# Shaping a nanobody against the helices of FliJ

The target was FliJ, a flagellar export protein from Halocynthiibacter. The site lay on its helices, where a strip of alanines, leucines and isoleucines ran alongside several glutamates.

The target sequence, possibly a single domain: MKRRNLEKLKILAKLKLDTELGKLKALESANQILSEEFTSLAQSAACYGTDTDIETTIAYCELSSRWNDWRSMRAVEINTERSNIMAEIDAQKNKAAKAFGQTQALKSLSKSKNSR

The starting nanobody: QVQLVESGGGPVEAGGSLRLSCAASGRGVDRYNLAWFRQAPGKEREFLSVLLPATGYTSIADSVKGRFTMSRDPAKITVYLQMNGLKPEDTAVYYCAASPTGRVGNIVMGAGELDWGQGTQVTVSS

Backbone model:
Amino acid sequence: MKRRNLEKLKILAKLKLDTELGKLKALESANQILSEEFTSLAQSAACYGTDTDIETTIAYCELSSRWNDWRSMRAVEINTERSNIMAEIDAQKNKAAKAFGQTQALKSLSKSKNSR
Amino acid sequence: QVQLVESGGGPVEAGGSLRLSCAASGRGVDRYNLAWFRQAPGKEREFLSVLLPATGYTSIADSVKGRFTMSRDPAKITVYLQMNGLKPEDTAVYYCAASPTGRVGNIVMGAGELDWGQGTQVTVSS
């Protein structure tokens, strides 16, 4: 392989590696963002009796129940998306590892060195 | 699919402030993730912040944390990027982007089927 062509391949392999690592970082950031949103859903609203009239208490309990249902549904959506992102992270780690291996193989060829 | 219109860019001196606006419209726009990106000359687009529609939760990239904040006016489905302490390296075209709910990975990567605005130029002079 001509020296000039090998250097071009090394540059392309490095660009590929940087791309795959950038995608991995973005996926990890997305997972962290969703984890933080999940945490922000922290507290359920309790429904309990008050000193107010019965109709006001019933209305408050209905609002609290709808809020808790909404929170539960959003939490499921977040965890479903995080599960998909975790699978993408695992796949992207494999792509980054392959790209890294290619950079190392080309580096070894460029040096023409194999230590005993 | 949503339509996004950025505004509020322009020239500003170093140390100054700007507030960018992104007016979002379209069917179901209230359920879209909205994000800010920027692209400096000769560089890749950079993710800056995202707002998640269900909770209003916002996240800001570490590179601009402490200087930039994202907020929303839910009455008009308008999101803002408040930029303080501007530096010449903040010079870029700033883009608003949108992705459907459940696509946070796509919008953080700036990839997939995203809706993009036309961009607004911010130029920070020293």

Every structure here, and every gain, loss or tie, was computed rather than measured. Numbering runs sequentially along each chain, without an antibody scheme.

Two nanobody loops formed the starting interface. CDR2 lay mainly over target Ile33, Glu36 and Glu37, while CDR3 covered target Ala26, Leu27, Ala30, Leu34 and Glu81. Each variant was built on the running best, initially this design, and compared with it.

## The two loops around target Ile33

Leu52→Ser/Ser59→Thr/Val104→Arg came out far behind in the prediction, with no reliable placement on FliJ. Binder Leu52 and Ser59 had touched target Ile33, and Val104 had rested against target Ala30, Leu34 and Glu81. A long, charged arginine may have fitted that largely nonpolar spot poorly.

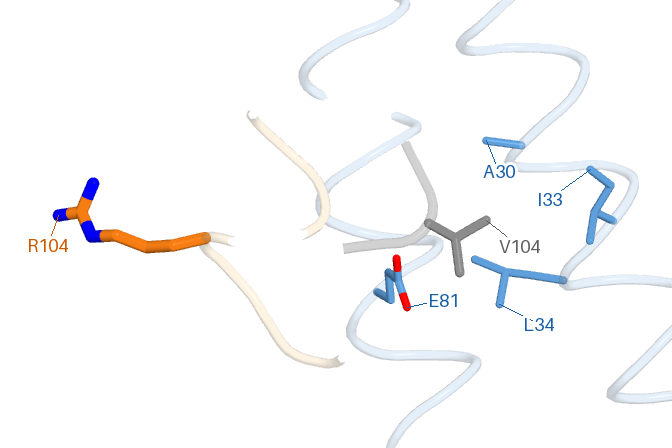
Val104→Arg laid onto the earlier pose near target Ala30, Leu34 and Glu81, with the old side chain gray, the new one orange and target residues blue. Only one of the repeated predictions is pictured each time, with dashes for its possible hydrogen bonds; the text follows the consensus of the predictions, so the two can differ.

Leu52→Trp/Tyr57→Ala/Gly105→Leu was predicted to be harmless but no better, and was not kept. Tryptophan still met target Glu37, while alanine lost the tyrosine's contacts, including a hydrogen bond to target Glu36. Leucine reached target Leu27 and Ala30 and bonded to Glu81 through its backbone, so CDR3 gains may have offset CDR2 losses.

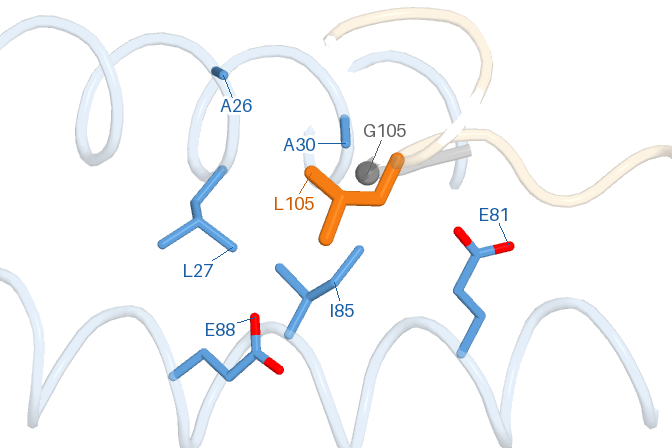
Gly105→Leu beside target Leu27, Ala30 and Glu81.

Leu52→Trp/Ser59→Gly/Val108→Ile was expected to hurt badly, and no dependable complex emerged. Since tryptophan had just been tolerated in other company, the likelier causes were a more flexible CDR2 or extra bulk where binder Val108 had met target Ala26 and Ala30.

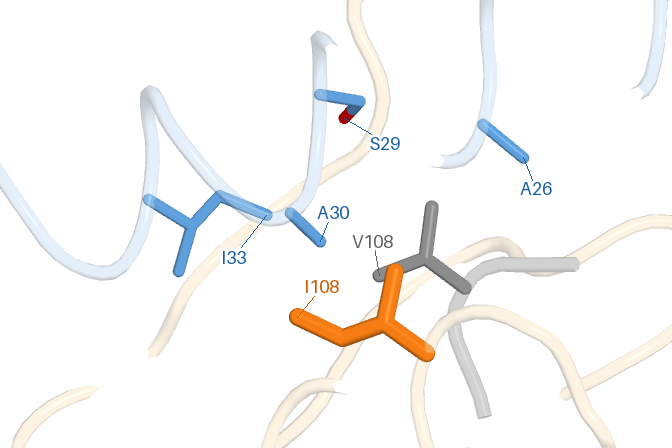
Val108→Ile beside target Ala26, Ser29 and Ala30.

Leu52→Gly/Thr55→Val/Val108→Thr made a much poorer predicted binder, with an uncertain position. Glycine removed a side chain from target Ile33 and Glu37, valine lacked threonine's hydroxyl for bonding to Glu37, and the new threonine brought polarity to a spot facing target alanines.

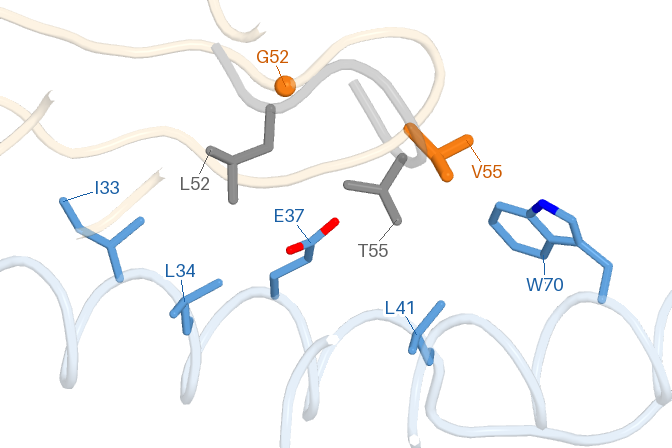
Thr55→Val and Leu52→Gly laid onto the earlier pose near target Ile33 and Glu37.

With Leu52→Thr/Tyr57→His/Ser59→Pro, the nanobody was expected to be a far weaker binder. All three original residues had touched target Ile33, and proline also restricts the backbone. The swaps may have disrupted that shared surface, though the modelled complex was too uncertain to tell.

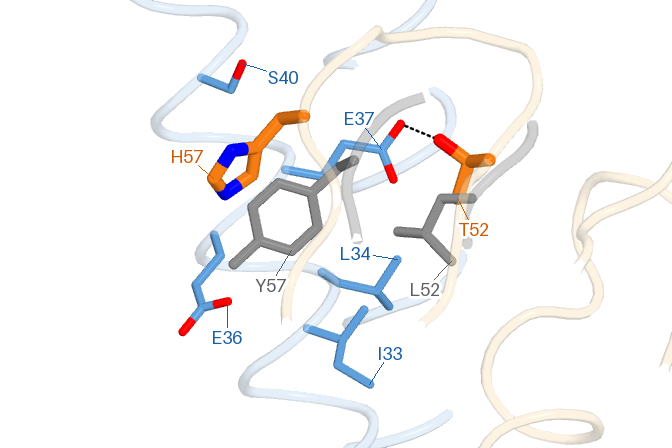
Tyr57→His and Leu52→Thr beside target Ile33, Glu36 and Glu37.

Leu52→Phe/Ser59→Asn/Gly105→Pro was predicted to be very harmful and left the binding mode unresolved. Two neighbours of target Ile33 grew larger while a flexible CDR3 glycine became rigid, and either change could have spoiled the fit.

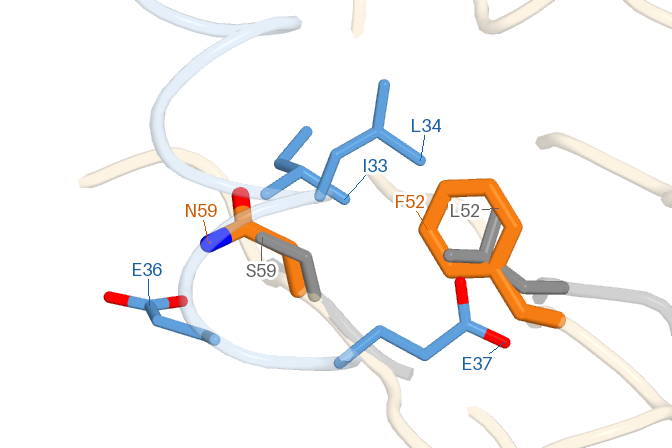
Leu52→Phe and Ser59→Asn laid onto the earlier pose near target Ile33 and Glu37.

## Along the target's glutamates

Thr55→Asp/Thr101→Ile/Gly105→Asp fell far behind in the prediction, without a settled orientation. Binder Thr55 had hydrogen-bonded to target Glu37, and Gly105 had sat near target Glu81, so both aspartates risked charge repulsion. Binder Thr101 had only grazed target Arg74.

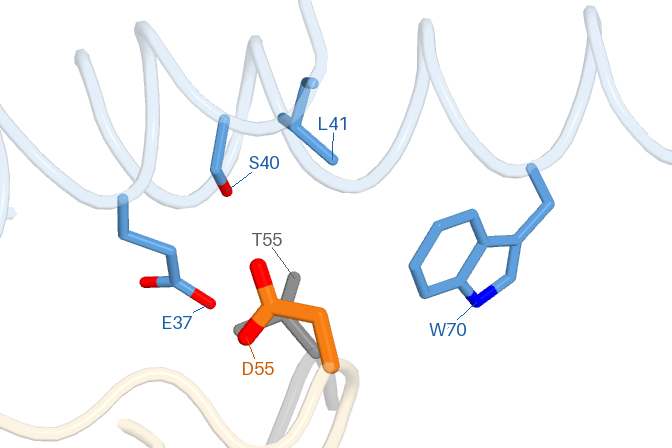
Thr55→Asp laid onto the earlier pose near target Glu37, Leu41 and Trp70.

Leu52→Asn/Ser59→Lys/Val104→Asp was expected to hurt severely and could not be placed reliably. Polar or charged groups replaced contacts with target Ile33 and Leu34. Aspartate seemed especially ill-suited, since burying it beside target Glu81 would strip away water and bring like charges together.

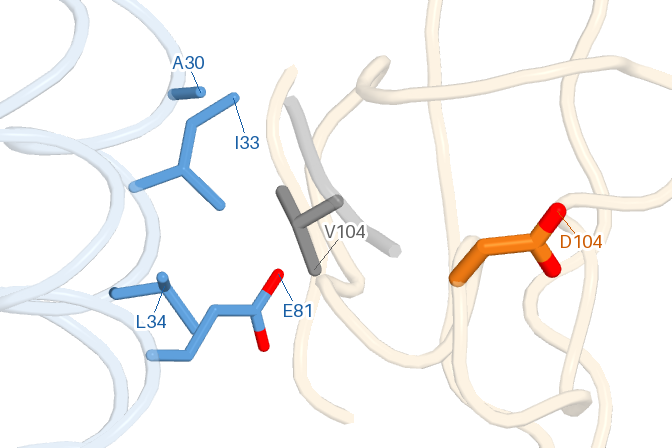
Val104→Asp laid onto the earlier pose near target Ala30, Leu34 and Glu81.

Leu52→Arg/Tyr57→Leu/Met109→Arg was a poorer predicted binder. The arginines formed salt bridges with target Glu37 and Glu88, respectively, but the hydrogen bonds from binder Tyr57 to target Glu36 and from binder Thr55 to target Glu37 disappeared. Pairing charges apparently did not cover the losses.

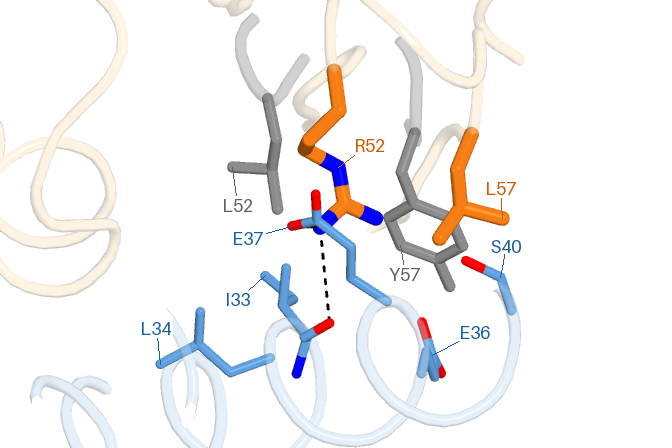
Tyr57→Leu and Leu52→Arg beside target Ile33, Glu36 and Glu37.

The prediction put Leu52→Glu/Tyr57→Glu/Gly105→Tyr far behind, with no trustworthy arrangement. Two new acids at positions facing target Glu36 and Glu37 probably met repulsion, and the bulky tyrosine's effect could not be separated from theirs.

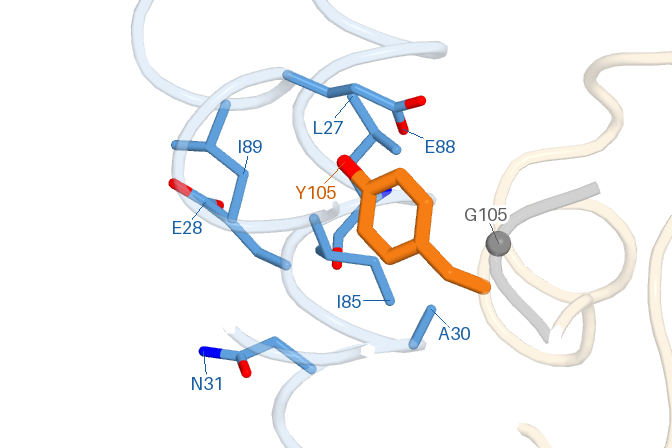
Gly105→Tyr laid onto the earlier pose near target Leu27, Ala30 and Ile85.

Leu52→Met/Ala54→Leu/Ser59→Asp was expected to be a much weaker binder, and its docking was unclear. Binder Ala54 had touched target Arg74, and the other two positions target Ile33. Crowding from leucine or an added acid near the target's glutamates could have contributed.

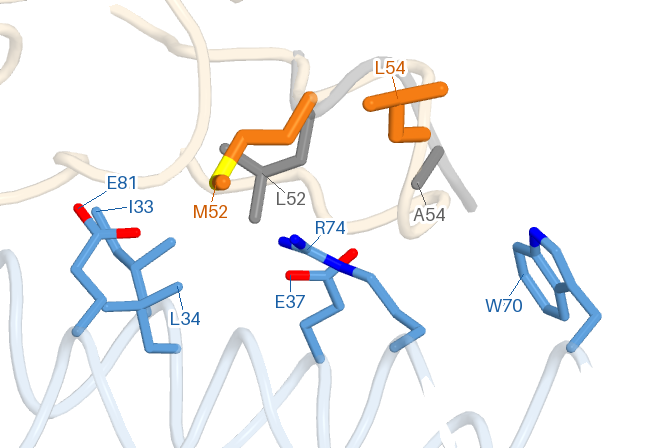
Leu52→Met and Ala54→Leu laid onto the earlier pose near target Glu37, Trp70 and Arg74.

## CDR3 between target Leu27 and Glu88

Gly102→Asn/Gly105→Leu/Met109→Arg came out ahead in the prediction and became the running best. Asparagine settled against target Arg74. Leucine reached target Leu27, Ala30 and Ile85, where glycine had offered almost nothing, and its backbone hydrogen-bonded to Glu81. Arginine traded methionine's contacts with target Ala26 and Leu27 for a salt bridge with Glu88.

Elsewhere, binder Phe47 and Val104 gained contact with target Ile33, while binder Thr55 and Arg103 lost hydrogen bonds. Fuller nonpolar contact and a complementary charge plausibly drove the gain, but the three swaps shared the credit.

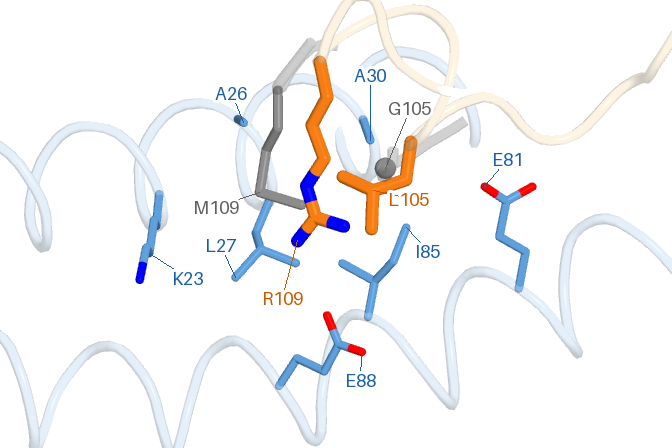
Gly105→Leu and Met109→Arg beside target Leu27, Ile85 and Glu88.

On this new background, Thr55→Ile/Tyr57→His/Leu105→Gly was predicted to be harmful. Histidine preserved the hydrogen bond to target Glu36, and isoleucine kept target Leu41 while exchanging Trp70 for Glu37. Glycine retained the backbone bond to target Glu81 but gave up Leu27, Ala30 and Ile85, suggesting that the leucine side chain had mattered.

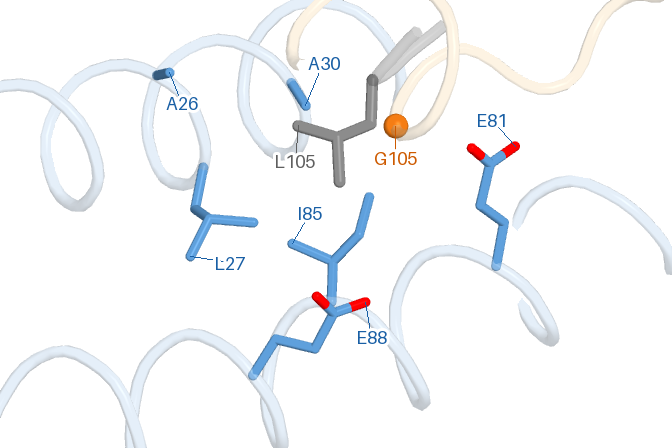
Leu105→Gly beside target Leu27, Ala30 and Ile85.

## CDR2 beside the target's tryptophans

Leu52→Gln/Thr55→Ala/Arg109→Ser came out behind in the prediction. Glutamine added hydrogen bonds to target Glu37 and Arg74, but alanine lost target Leu41 while keeping Trp70, and serine gave up the salt bridge to target Glu88. Binder Tyr57 also stopped bonding to target Glu36. Together these losses seemed to outweigh the new bonds.

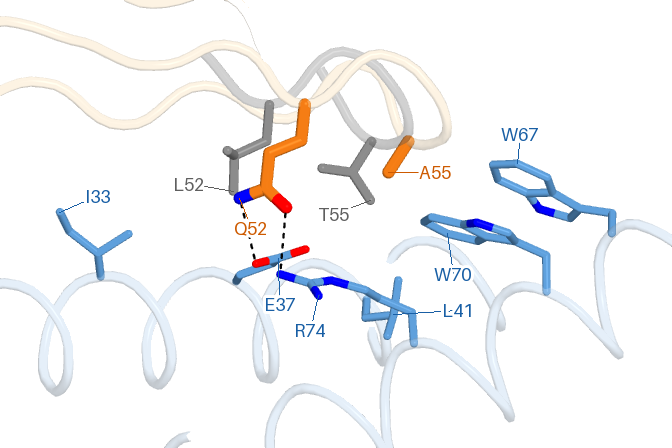
Thr55→Ala and Leu52→Gln beside target Glu37, Trp70 and Arg74.

Leu52→Thr/Ala54→Ile/Tyr57→Gln finished about level in the prediction and was not carried forward. Threonine nearly lost target Glu37, while isoleucine reached target Trp67 as well as Trp70. Glutamine moved to target Ser40, and binder Ser59 took over hydrogen bonding to target Glu36. This edge apparently allowed some trading of contacts.

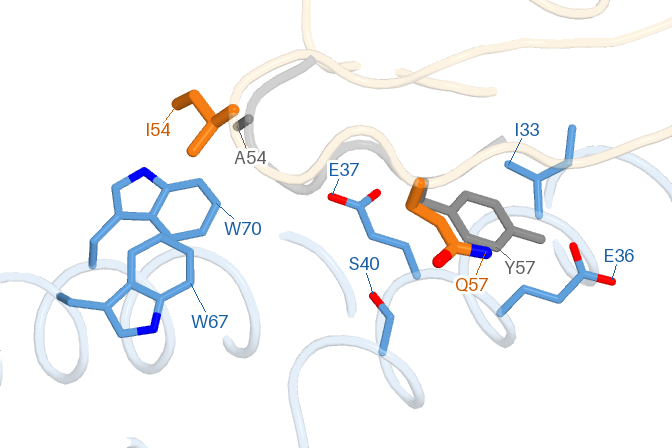
Tyr57→Gln and Ala54→Ile beside target Ser40, Trp67 and Trp70.

## The target helix from Ala26 to Glu37

Thr55→Lys/Val104→Met/Leu105→Met was expected to hurt greatly, and no convincing complex formed. Lysine brought charge to a position facing target Leu41 and Trp70. The methionines stayed nonpolar but lacked the branched shapes that had fitted around target Ala30, hinting that greasiness alone was insufficient.

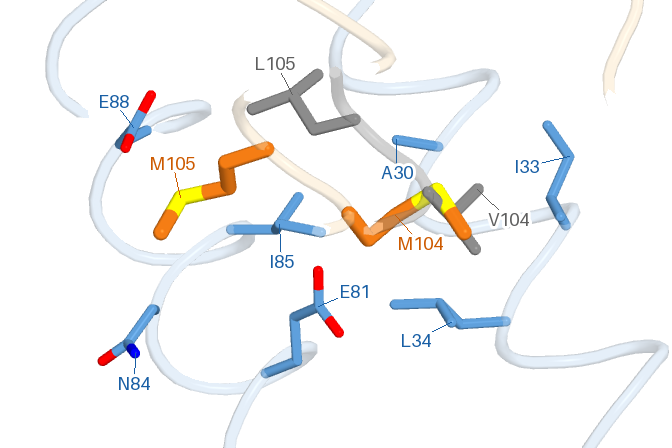
Leu105→Met and Val104→Met beside target Ala30, Leu34 and Ile85.

Tyr57→His/Val104→Ala/Val108→Leu gave a far poorer predicted binder whose placement was in doubt. Alanine may have left a gap against target Ile33 and Leu34, while leucine may have crowded target Ala26 and Ala30. Histidine's share was unclear.

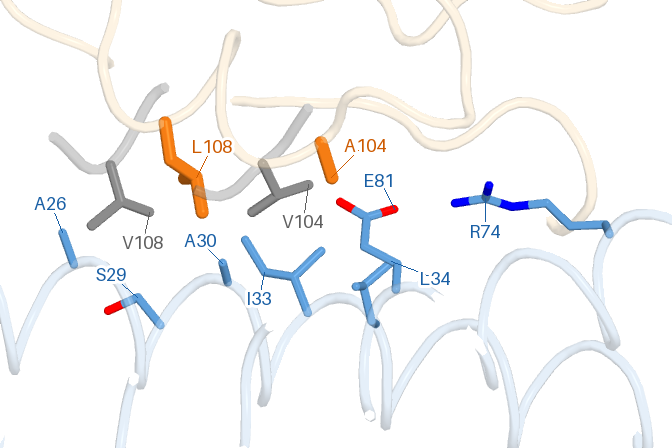
Val104→Ala and Val108→Leu beside target Ala26, Ala30 and Leu34.

Asp30→Gly/Tyr57→Phe/Pro100→Lys was predicted to be helpful and became the running best. Without the hydroxyl, the ring lost its hydrogen bond to target Glu36 but lay across Ile33, Glu36 and Glu37. Target Glu36 instead took a hydrogen bond from binder Ser59 and a salt bridge from framework Lys65.

The swaps at binder positions 30, in CDR1, and 100, in CDR3, had no lasting target contact before or after. Contacts therefore did not explain any part they played, though a more positive nanobody might have suited this acidic site.

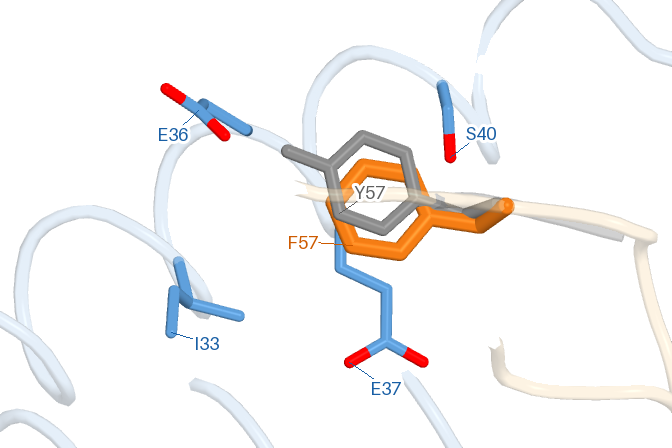
Tyr57→Phe beside target Ile33, Glu36 and Glu37.

## The whole interface

The overall best carried Asp30→Gly/Tyr57→Phe/Pro100→Lys/Gly102→Asn/Gly105→Leu/Met109→Arg. It came out far ahead of the start in the prediction, with a confidently modelled interface.

Its sequence: QVQLVESGGGPVEAGGSLRLSCAASGRGVGRYNLAWFRQAPGKEREFLSVLLPATGFTSIADSVKGRFTMSRDPAKITVYLQMNGLKPEDTAVYYCAASKTNRVLNIVRGAGELDWGQGTQVTVSS

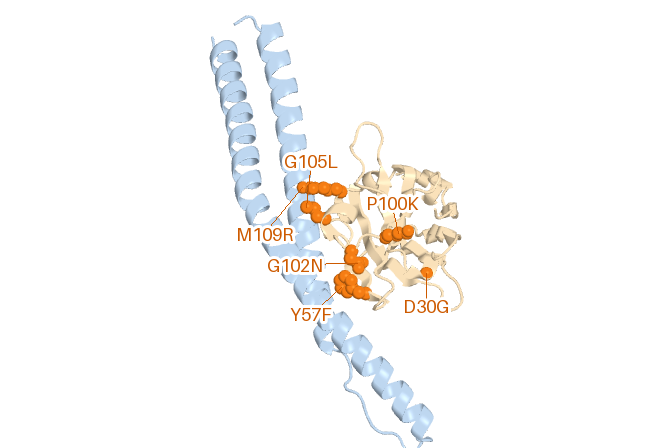
The final complex, with the target pale blue, the binder pale orange and side chains that differ from the start as orange spheres.

In CDR3, the predictions favored branched nonpolar side chains: Val104 against target Ala30, Ile33 and Leu34, Leu105 against target Leu27, Ala30 and Ile85, and Val108 over target Ala26 and Ala30. Polar contacts framed this core, with backbone bonds from binder positions 104 and 105 to target Glu81 and from Asn102 to target Arg74, plus a salt bridge from Arg109 to target Glu88.

Around CDR2, they favored binder Phe47 and Phe57 on target Ile33, small polar Ser59 and positive Lys65 at target Glu36, Leu52 against target Glu37, and Ala54 and Thr55 by the target's tryptophans. Binder positions 52, 54 and 57 allowed some variation.

The predictions disfavored new acids facing the target's glutamates and extra polar bonds bought at the expense of existing contacts. Every variant that replaced binder Ser59, Val104 or Val108 fell far behind, so those were the residues to leave alone, although none was tested in isolation.